Designing a minibinder for a bacterial PqqD family protein

The target is a PqqD family protein from bacteria.

Target sequence: MEVNLNPTEARVNIPGDVLFHELDGEAVLLNLQTGKYFGLDPMGTRIWQYLVEYGSPGTVYNKLLEEYDVDAERLRADLLALVDQLEAHGLIRLDPSLDNHESKA

Starting minibinder: MEEISEEELRRYADELLREIVEVLRRLREELPPDDKEEYKRILREEARKILERKEGGIRRALGPYYEPLVRAVEVLIERSQ

This is the structural model for those sequences.
């Protein structure tokens, strides 16, 4: 959090073409425009739902710490890894919220 | 597809996925999984019936989105426990 350009300080934007469907606590994401898809286990599904609701990985991290009795360092690593994978699959975009006066889509 | 806007096509794909998921959820409630592989086989068969309705009309309507949608369904079935 104290490092600038940290993904946990970014704003998450979900492309409008991303579909989300849940079965038995797990889910799939599908971006219709790119054809990319990604499977989510139960924790990943919860992370996705919180990312949609709060738009901030940092806020999502704090929510998960309150909800689960888990190791904080492990949770942060897992959250950031998932955010990286989601961005790599075109399922989210990260916008810097503070660090650049030329914020562009 | 050429006559359907991208927005309408997205809505069609979303509604189709929702229909498939609802069928799969109902099957889980009606057929508790005693054998995980048999359960998955049944789910795949039912999803296939939906996807193959109208002798491939769904494939033609979805065009390039058909294969990603089929893969998304497969992911959901494989993860189903």
């Amino acid at each position: 959090m104290e490092v600038n350009l940290n993904p946990t300080e970014a704003r998450v934007n979900i492309p409008g073409d991303v579909l989300f469907h849940e079965l038995d606590g797990e889910a799939v994401l599908l971006n219709l425009q790119t054809g990319k898809y990604f499977g989510l286990d139960p924790m990943g599904t919860r992370i996705w739902q919180y990312l949609v609701e709060y738009g901030s990985p940092g806020t999502v991290y704090n929510k998960l710490l309150e909800e689960y009795d888990v190791d904080a360092e492990r949770l942060r690593a897992d959250l950031l890894a998932l955010v990286d994978q989601l961005e790599a699959h075109g399922l989210i975009r990260l916008d810097p919220s503070l660090d650049n006066h030329e914020s562009k889509a | 597809m050429e006559e359907i806007s991208e927005e309408e096509l997205r809505r069609y794909a979303d509604e189709l996925l929702r229909e498939i998921v609802e069928v799969l959820r109902r099957l889980r409630e009606e057929l508790p999984p005693d054998d995980k592989e048999e359960y998955k086989r049944i789910l795949r068969e039912e999803a296939r019936k939906i996807l193959e309705r109208k002798e491939g009309g769904i494939r033609r309507a979805l065009g390039p989105y058909y294969e990603p949608l089929v893969r998304a369904v497969e992911v959901l079935i494989e993860r189903s426990q």

All structures and changes in binding described here come from computation, and none has been measured.

What does R10K/R25I do to the starting design? In the binder's first helix, Arg10 rests against target Leu32, while Arg25 touches target Leu23 and hydrogen-bonds to the backbone of Glu22.

Prediction: The variant binds much more weakly, and no reliable complex emerges. Isoleucine cannot make the side-chain hydrogen bond, which may matter, but either substitution could be responsible.

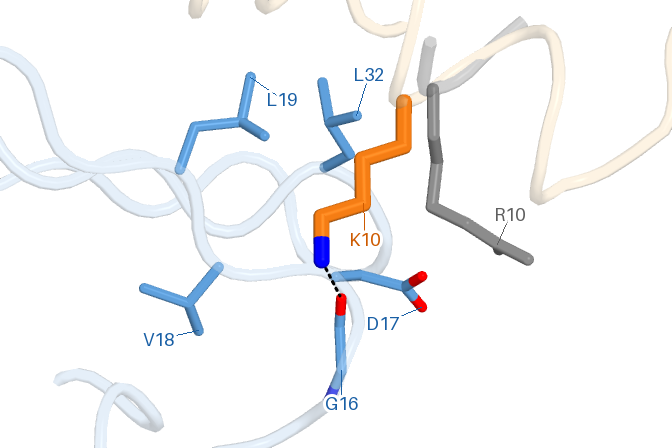
R10K near target Gly16, Leu19 and Leu32, with the old side chain gray, the new one orange and target residues blue. Here and below, any dashes link polar atoms that lie close in one sampled model; the text goes by what most predictions agree on, which may be fewer bonds.

How about Y65L, in the fourth helix, where the binder's tyrosine meets target Leu32 and Gln33?

Prediction: Binding is about the same, so tyrosine stays. Leucine reaches only Leu32, suggesting that the ring and the Gln33 contact are dispensable.

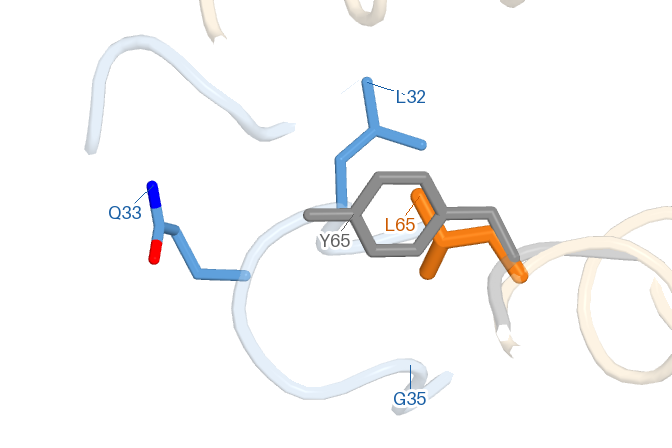
Y65L with target Leu32, Gln33 and Gly35.

Binder Leu17, in the first helix, lies against target Leu19 and His21. What follows from L17M?

Prediction: It binds more tightly and becomes the best design so far. Methionine keeps His21 but loses Leu19, so the contacts alone do not explain the gain. Its flexible, nonpolar chain may fit more comfortably.

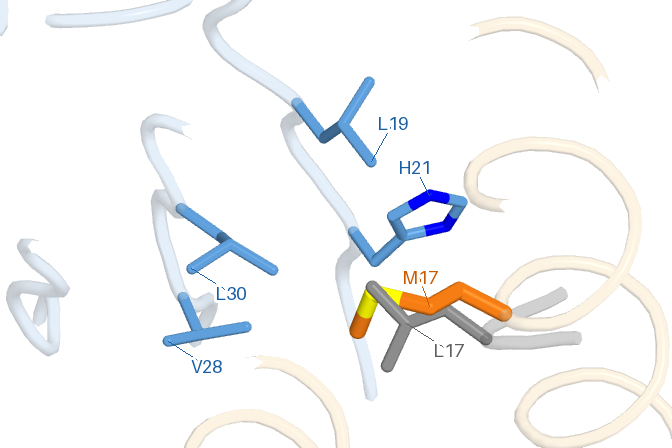
L17M among target Leu19, His21, Val28 and Leu30.

Ser80, in the binder's final loop, only grazes target Leu23. What does S80Q change?

Prediction: Binding tightens, and the substitution is carried forward. Glutamine settles against Leu23, as does binder Leu76 now. The longer side chain probably helps enclose this hydrophobic residue.

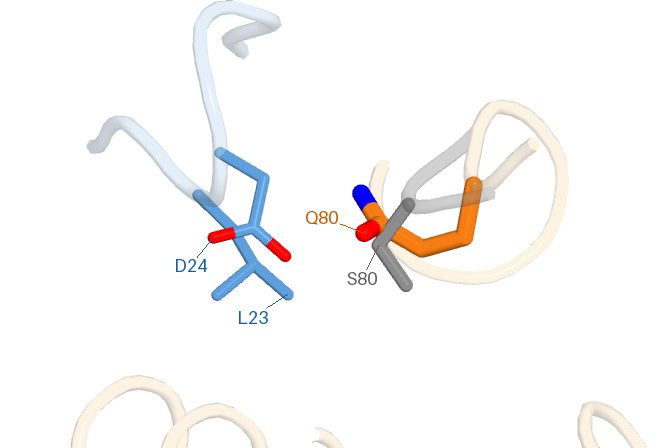
S80Q beside target Leu23 and Asp24.

In the binder's fourth helix, Ala72 faces target Val28 and Leu30. How does A72V fare?

Prediction: It binds more weakly and is dropped. Valine adds a contact with target Tyr37, and binder Pro68 reaches Leu30, yet a branched side chain may crowd this spot or suit the helix less well.

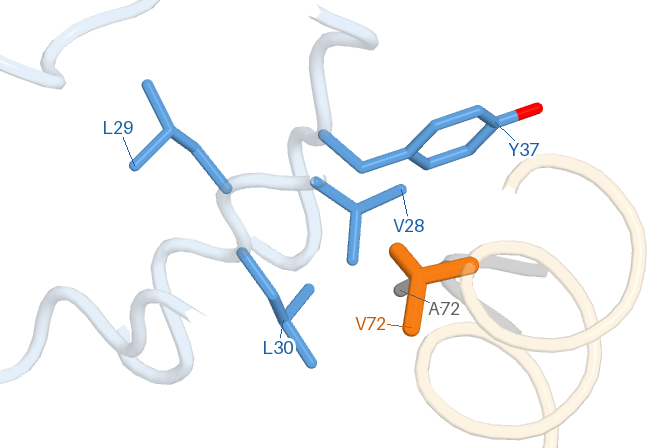
A72V facing target Val28, Leu30 and Tyr37.

What about R28Y/Q80I? Binder Arg28, in the first helix, forms a salt bridge with target Asp24, and Gln80 leans on target Leu23.

Prediction: The pair binds more weakly than the best design so far. Tyrosine hydrogen-bonds to Asp24, and isoleucine still touches Leu23. Losing the charge pair is a plausible cost, though the two effects cannot be separated.

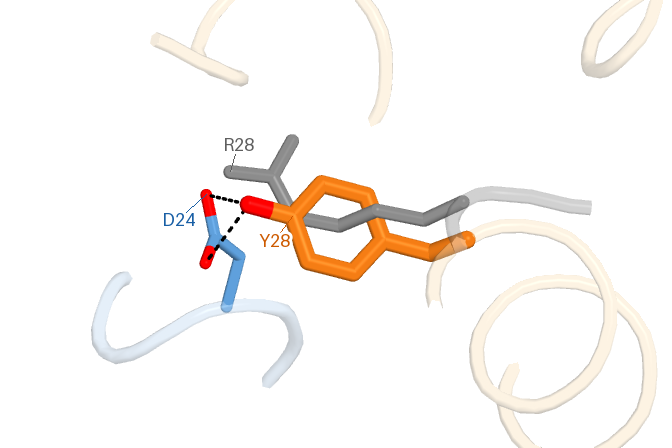
R28Y next to target Asp24.

Arg71, in the binder's fourth helix, lies along target Tyr37. Does R71V make a difference?

Prediction: Binding hardly changes, and arginine is retained. Valine also touches Tyr37, and binder Pro68 gains Leu30. The ring apparently needs no positive partner.

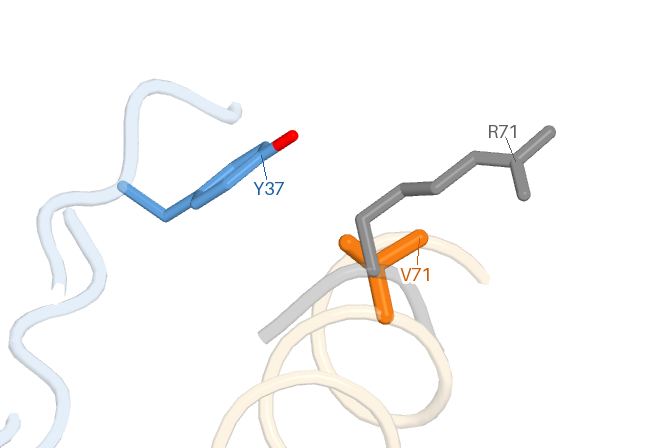
R71V beside target Tyr37.

Binder Val21, in the first helix, now touches target Leu23, as does Gln80. What happens with V21N/Q80F?

Prediction: Binding is far weaker, with no dependable placement on the target. Polar asparagine may be a poor neighbor for leucine, or phenylalanine may be too bulky.

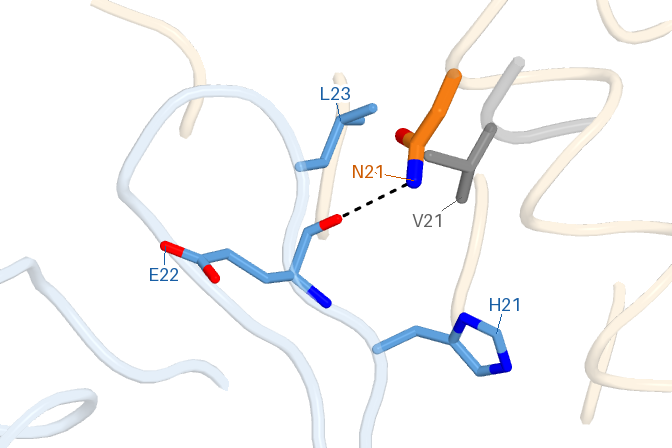
V21N near target His21, Glu22 and Leu23.

And R18Q, at a first-helix position where the binder just brushes target His21?

Prediction: The variant binds about as well and is not adopted. Glutamine stays equally marginal, so this position probably contributes little.

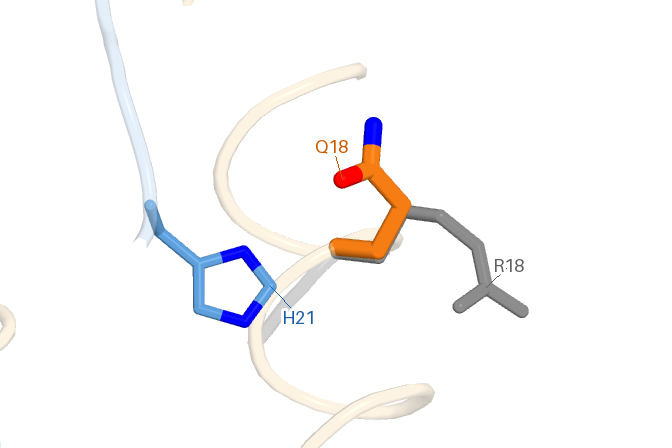
R18Q near target His21.

What does A72Y do where the binder's alanine meets target Val28 and Leu30?

Prediction: It binds much more weakly, and the model finds no convincing complex. Together with the valine result, this suggests that the helix sits too close to the target's strands for a larger side chain.

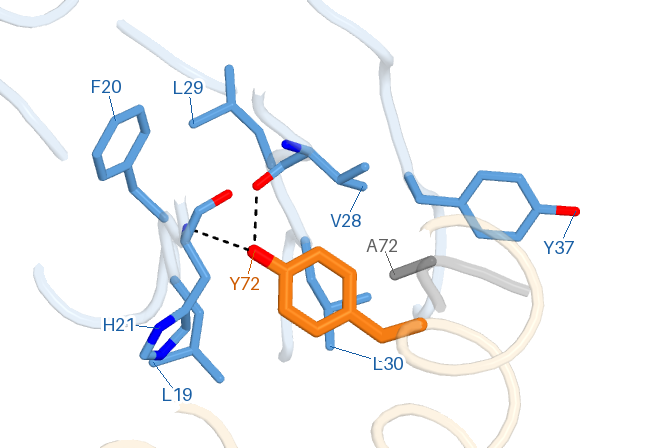
A72Y with target His21, Val28, Leu30 and Tyr37.

Binder Leu24, in the first helix, and Gln80 both contact target Leu23. How does L24D/Q80K compare?

Prediction: Far weaker binding results, and the binder's position becomes uncertain. Placing charges beside a hydrophobic side chain is probably costly, though neither substitution is tested alone.

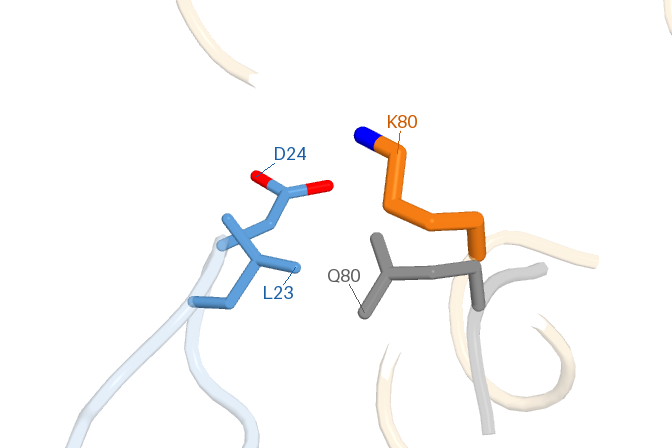
Q80K near target Leu23 and Asp24.

What comes of R28K/A61V? Binder Arg28 pairs with target Asp24, while Ala61, in the third helix, has no lasting contact with the target.

Prediction: This variant binds more tightly, and both substitutions enter the best design so far. Lysine preserves the salt bridge and also touches target Leu23. Val61 makes no steady contact, though it could act through the binder's fold. Either may account for the gain.

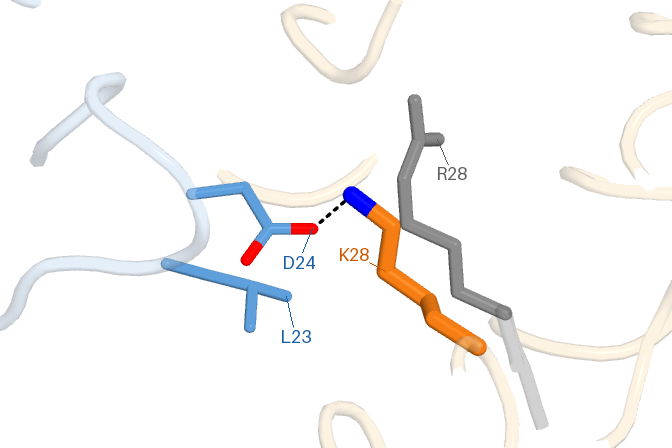
R28K with target Leu23 and Asp24.

In the binder's first helix, Glu6 sits near the like charge of target Asp17. Arg10 now hydrogen-bonds to the backbone of target Gly16 and touches Leu19 and Leu32. What is the effect of E6H/R10Y?

Prediction: Binding is essentially unchanged, and neither is kept. Histidine hydrogen-bonds to target Asp17 and Gln33. Tyrosine contacts Asp17, Val18, Leu19 and Leu32, and bonds to the Val18 backbone. The added contacts may simply offset the lost Gly16 bond and the cost of shedding water.

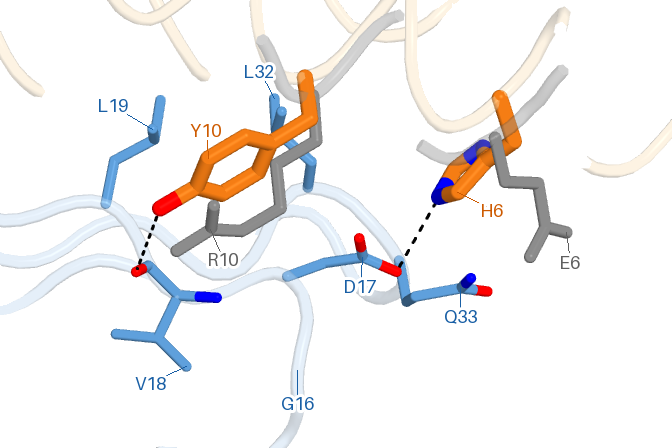
E6H/R10Y with target Gly16, Asp17, Val18, Leu19, Leu32 and Gln33.

Glu30, in the binder's first helix, has no steady partner on the target. Does E30R matter?

Prediction: Binding stays much the same, so glutamate remains. Arginine finds no partner either, which likely explains why reversing the charge does so little.

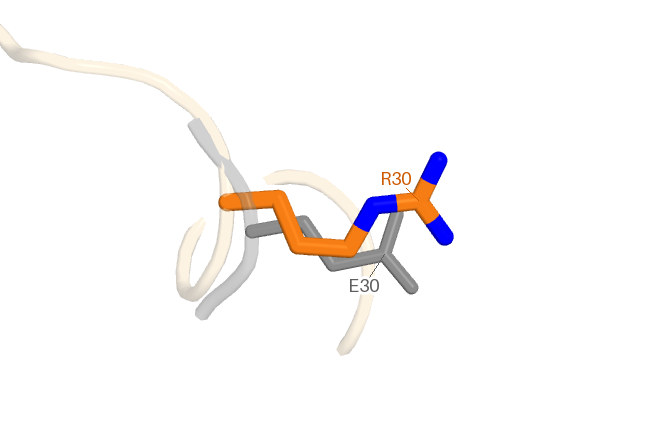
E30R, with no target residue close enough to be drawn.

What about R71E, where the binder's arginine rests on target Tyr37?

Prediction: The variant binds about equally well and is set aside. Glutamate maintains the contact. With positive, nonpolar and negative side chains all tolerated, charge seems unimportant here.

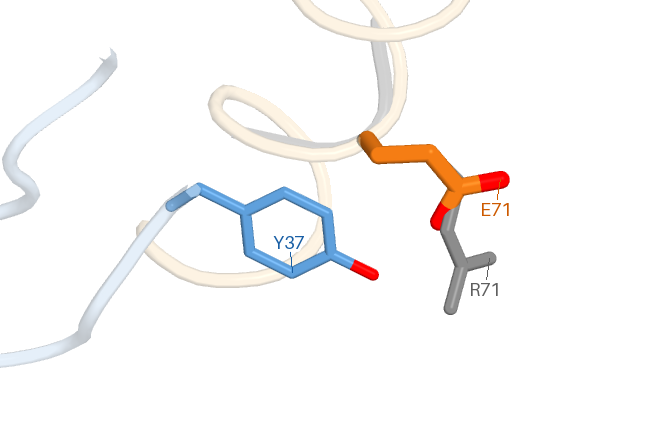
R71E beside target Tyr37.

Binder Met17 lies against target His21. What does M17D bring?

Prediction: Binding weakens sharply, and no trustworthy arrangement is found. Leucine and methionine both work here, so a short, charged side chain probably suffers among nonpolar neighbors such as target Leu19, Val28 and Leu30.

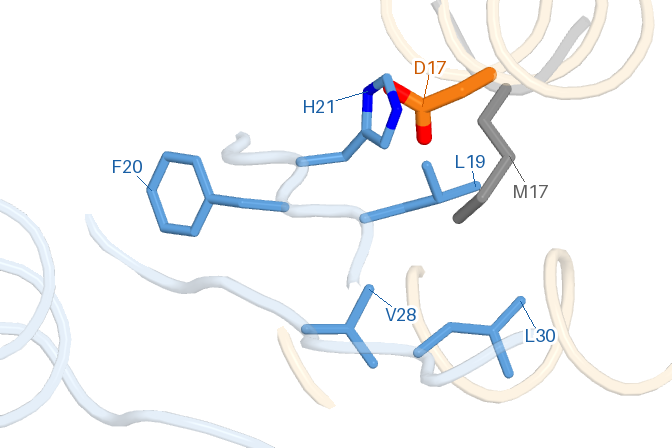
M17D, laid onto the earlier design's pose, with target Leu19, His21, Val28 and Leu30.

How does V21W alone perform, replacing the binder valine that touches target Leu23?

Prediction: It binds much more weakly. Tryptophan contacts target His21, Glu22, Leu23 and Val28 and hydrogen-bonds to the Glu22 backbone, while binder Lys28 loses Leu23. Despite its wider reach, the large ring may disturb the surrounding fit.

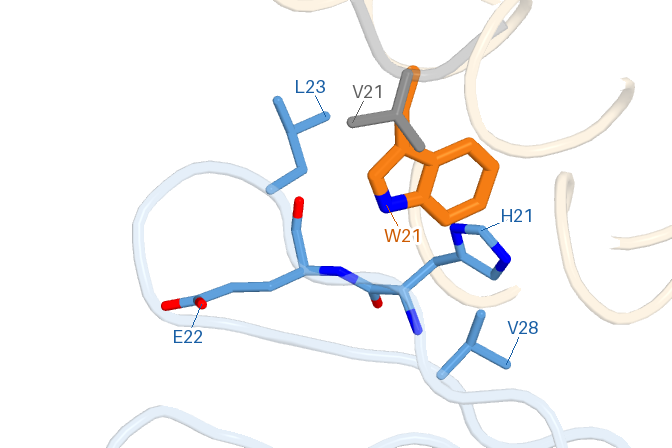
V21W among target His21, Glu22, Leu23 and Val28.

Binder Lys28 touches target Leu23 and forms the salt bridge with Asp24. What if K28R restores arginine, with Val61 still in place?

Prediction: There is little change in binding, and lysine stays. Arginine keeps the salt bridge but misses Leu23. Either positive residue appears adequate, hinting that A61V contributed to the earlier gain in a way the contacts do not explain.

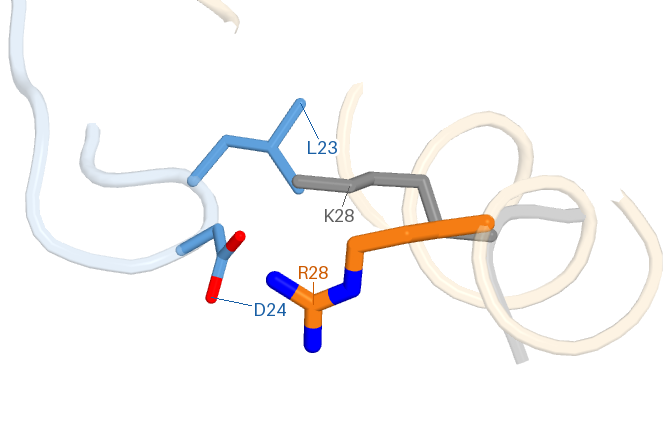
K28R with target Leu23 and Asp24.

Leu76, in the binder's fourth helix, nestles against target Leu23, Ala27 and Val28. What does L76M do?

Prediction: The variant binds more weakly and is not kept. Methionine loses Ala27, and binder Arg79 no longer lies against target Glu26. Leucine's branched shape probably fills this site better.

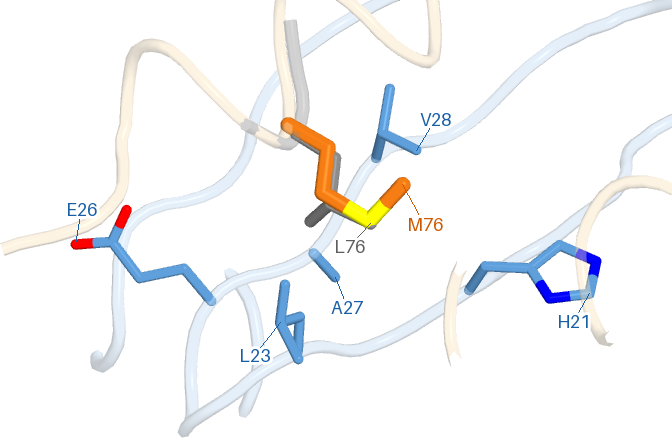
L76M with target Leu23, Glu26, Ala27 and Val28.

The best design overall carries L17M/R28K/A61V/S80Q. It is predicted to bind much more tightly than the starting design, with a confidently modelled interface.

Final minibinder: MEEISEEELRRYADELMREIVEVLRRLKEELPPDDKEEYKRILREEARKILERKEGGIRRVLGPYYEPLVRAVEVLIERQQ

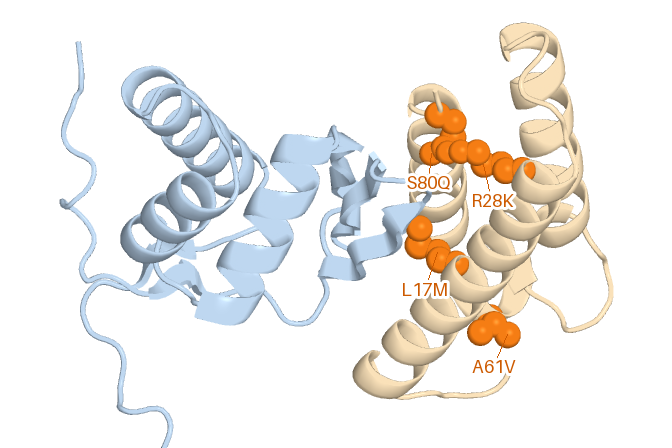
The final complex, with the target pale blue, the binder pale orange and side chains that differ from the start as orange spheres.

What, then, does this target want? The predictions favor a close, mostly nonpolar fit between the binder's first and fourth helices and the target's strands. Target Leu23 is surrounded by binder Val21, Leu24, Arg25, Lys28, Leu76 and Gln80, the last of which also hydrogen-bonds to its backbone in the final model. On the binder, methionine is preferred at 17, compact valine at 21, small alanine at 72, leucine at 76 and glutamine at 80. Valine at 61 may help indirectly.

Polar contacts border this core. The predictions support lysine or arginine at binder position 28, opposite target Asp24. The final model also pairs binder Asp14 with target His21, Arg25 with the Glu22 backbone and Arg79 with Glu26, though none of these is tested alone. Binder positions 6, 10, 18, 30, 65 and 71 appear more forgiving.

The predictions argue against bulk at binder positions 21 and 72, a negative charge at 17 and, less certainly, charges crowded around target Leu23. They favor side chains that fit the available space over those that merely touch more of the target.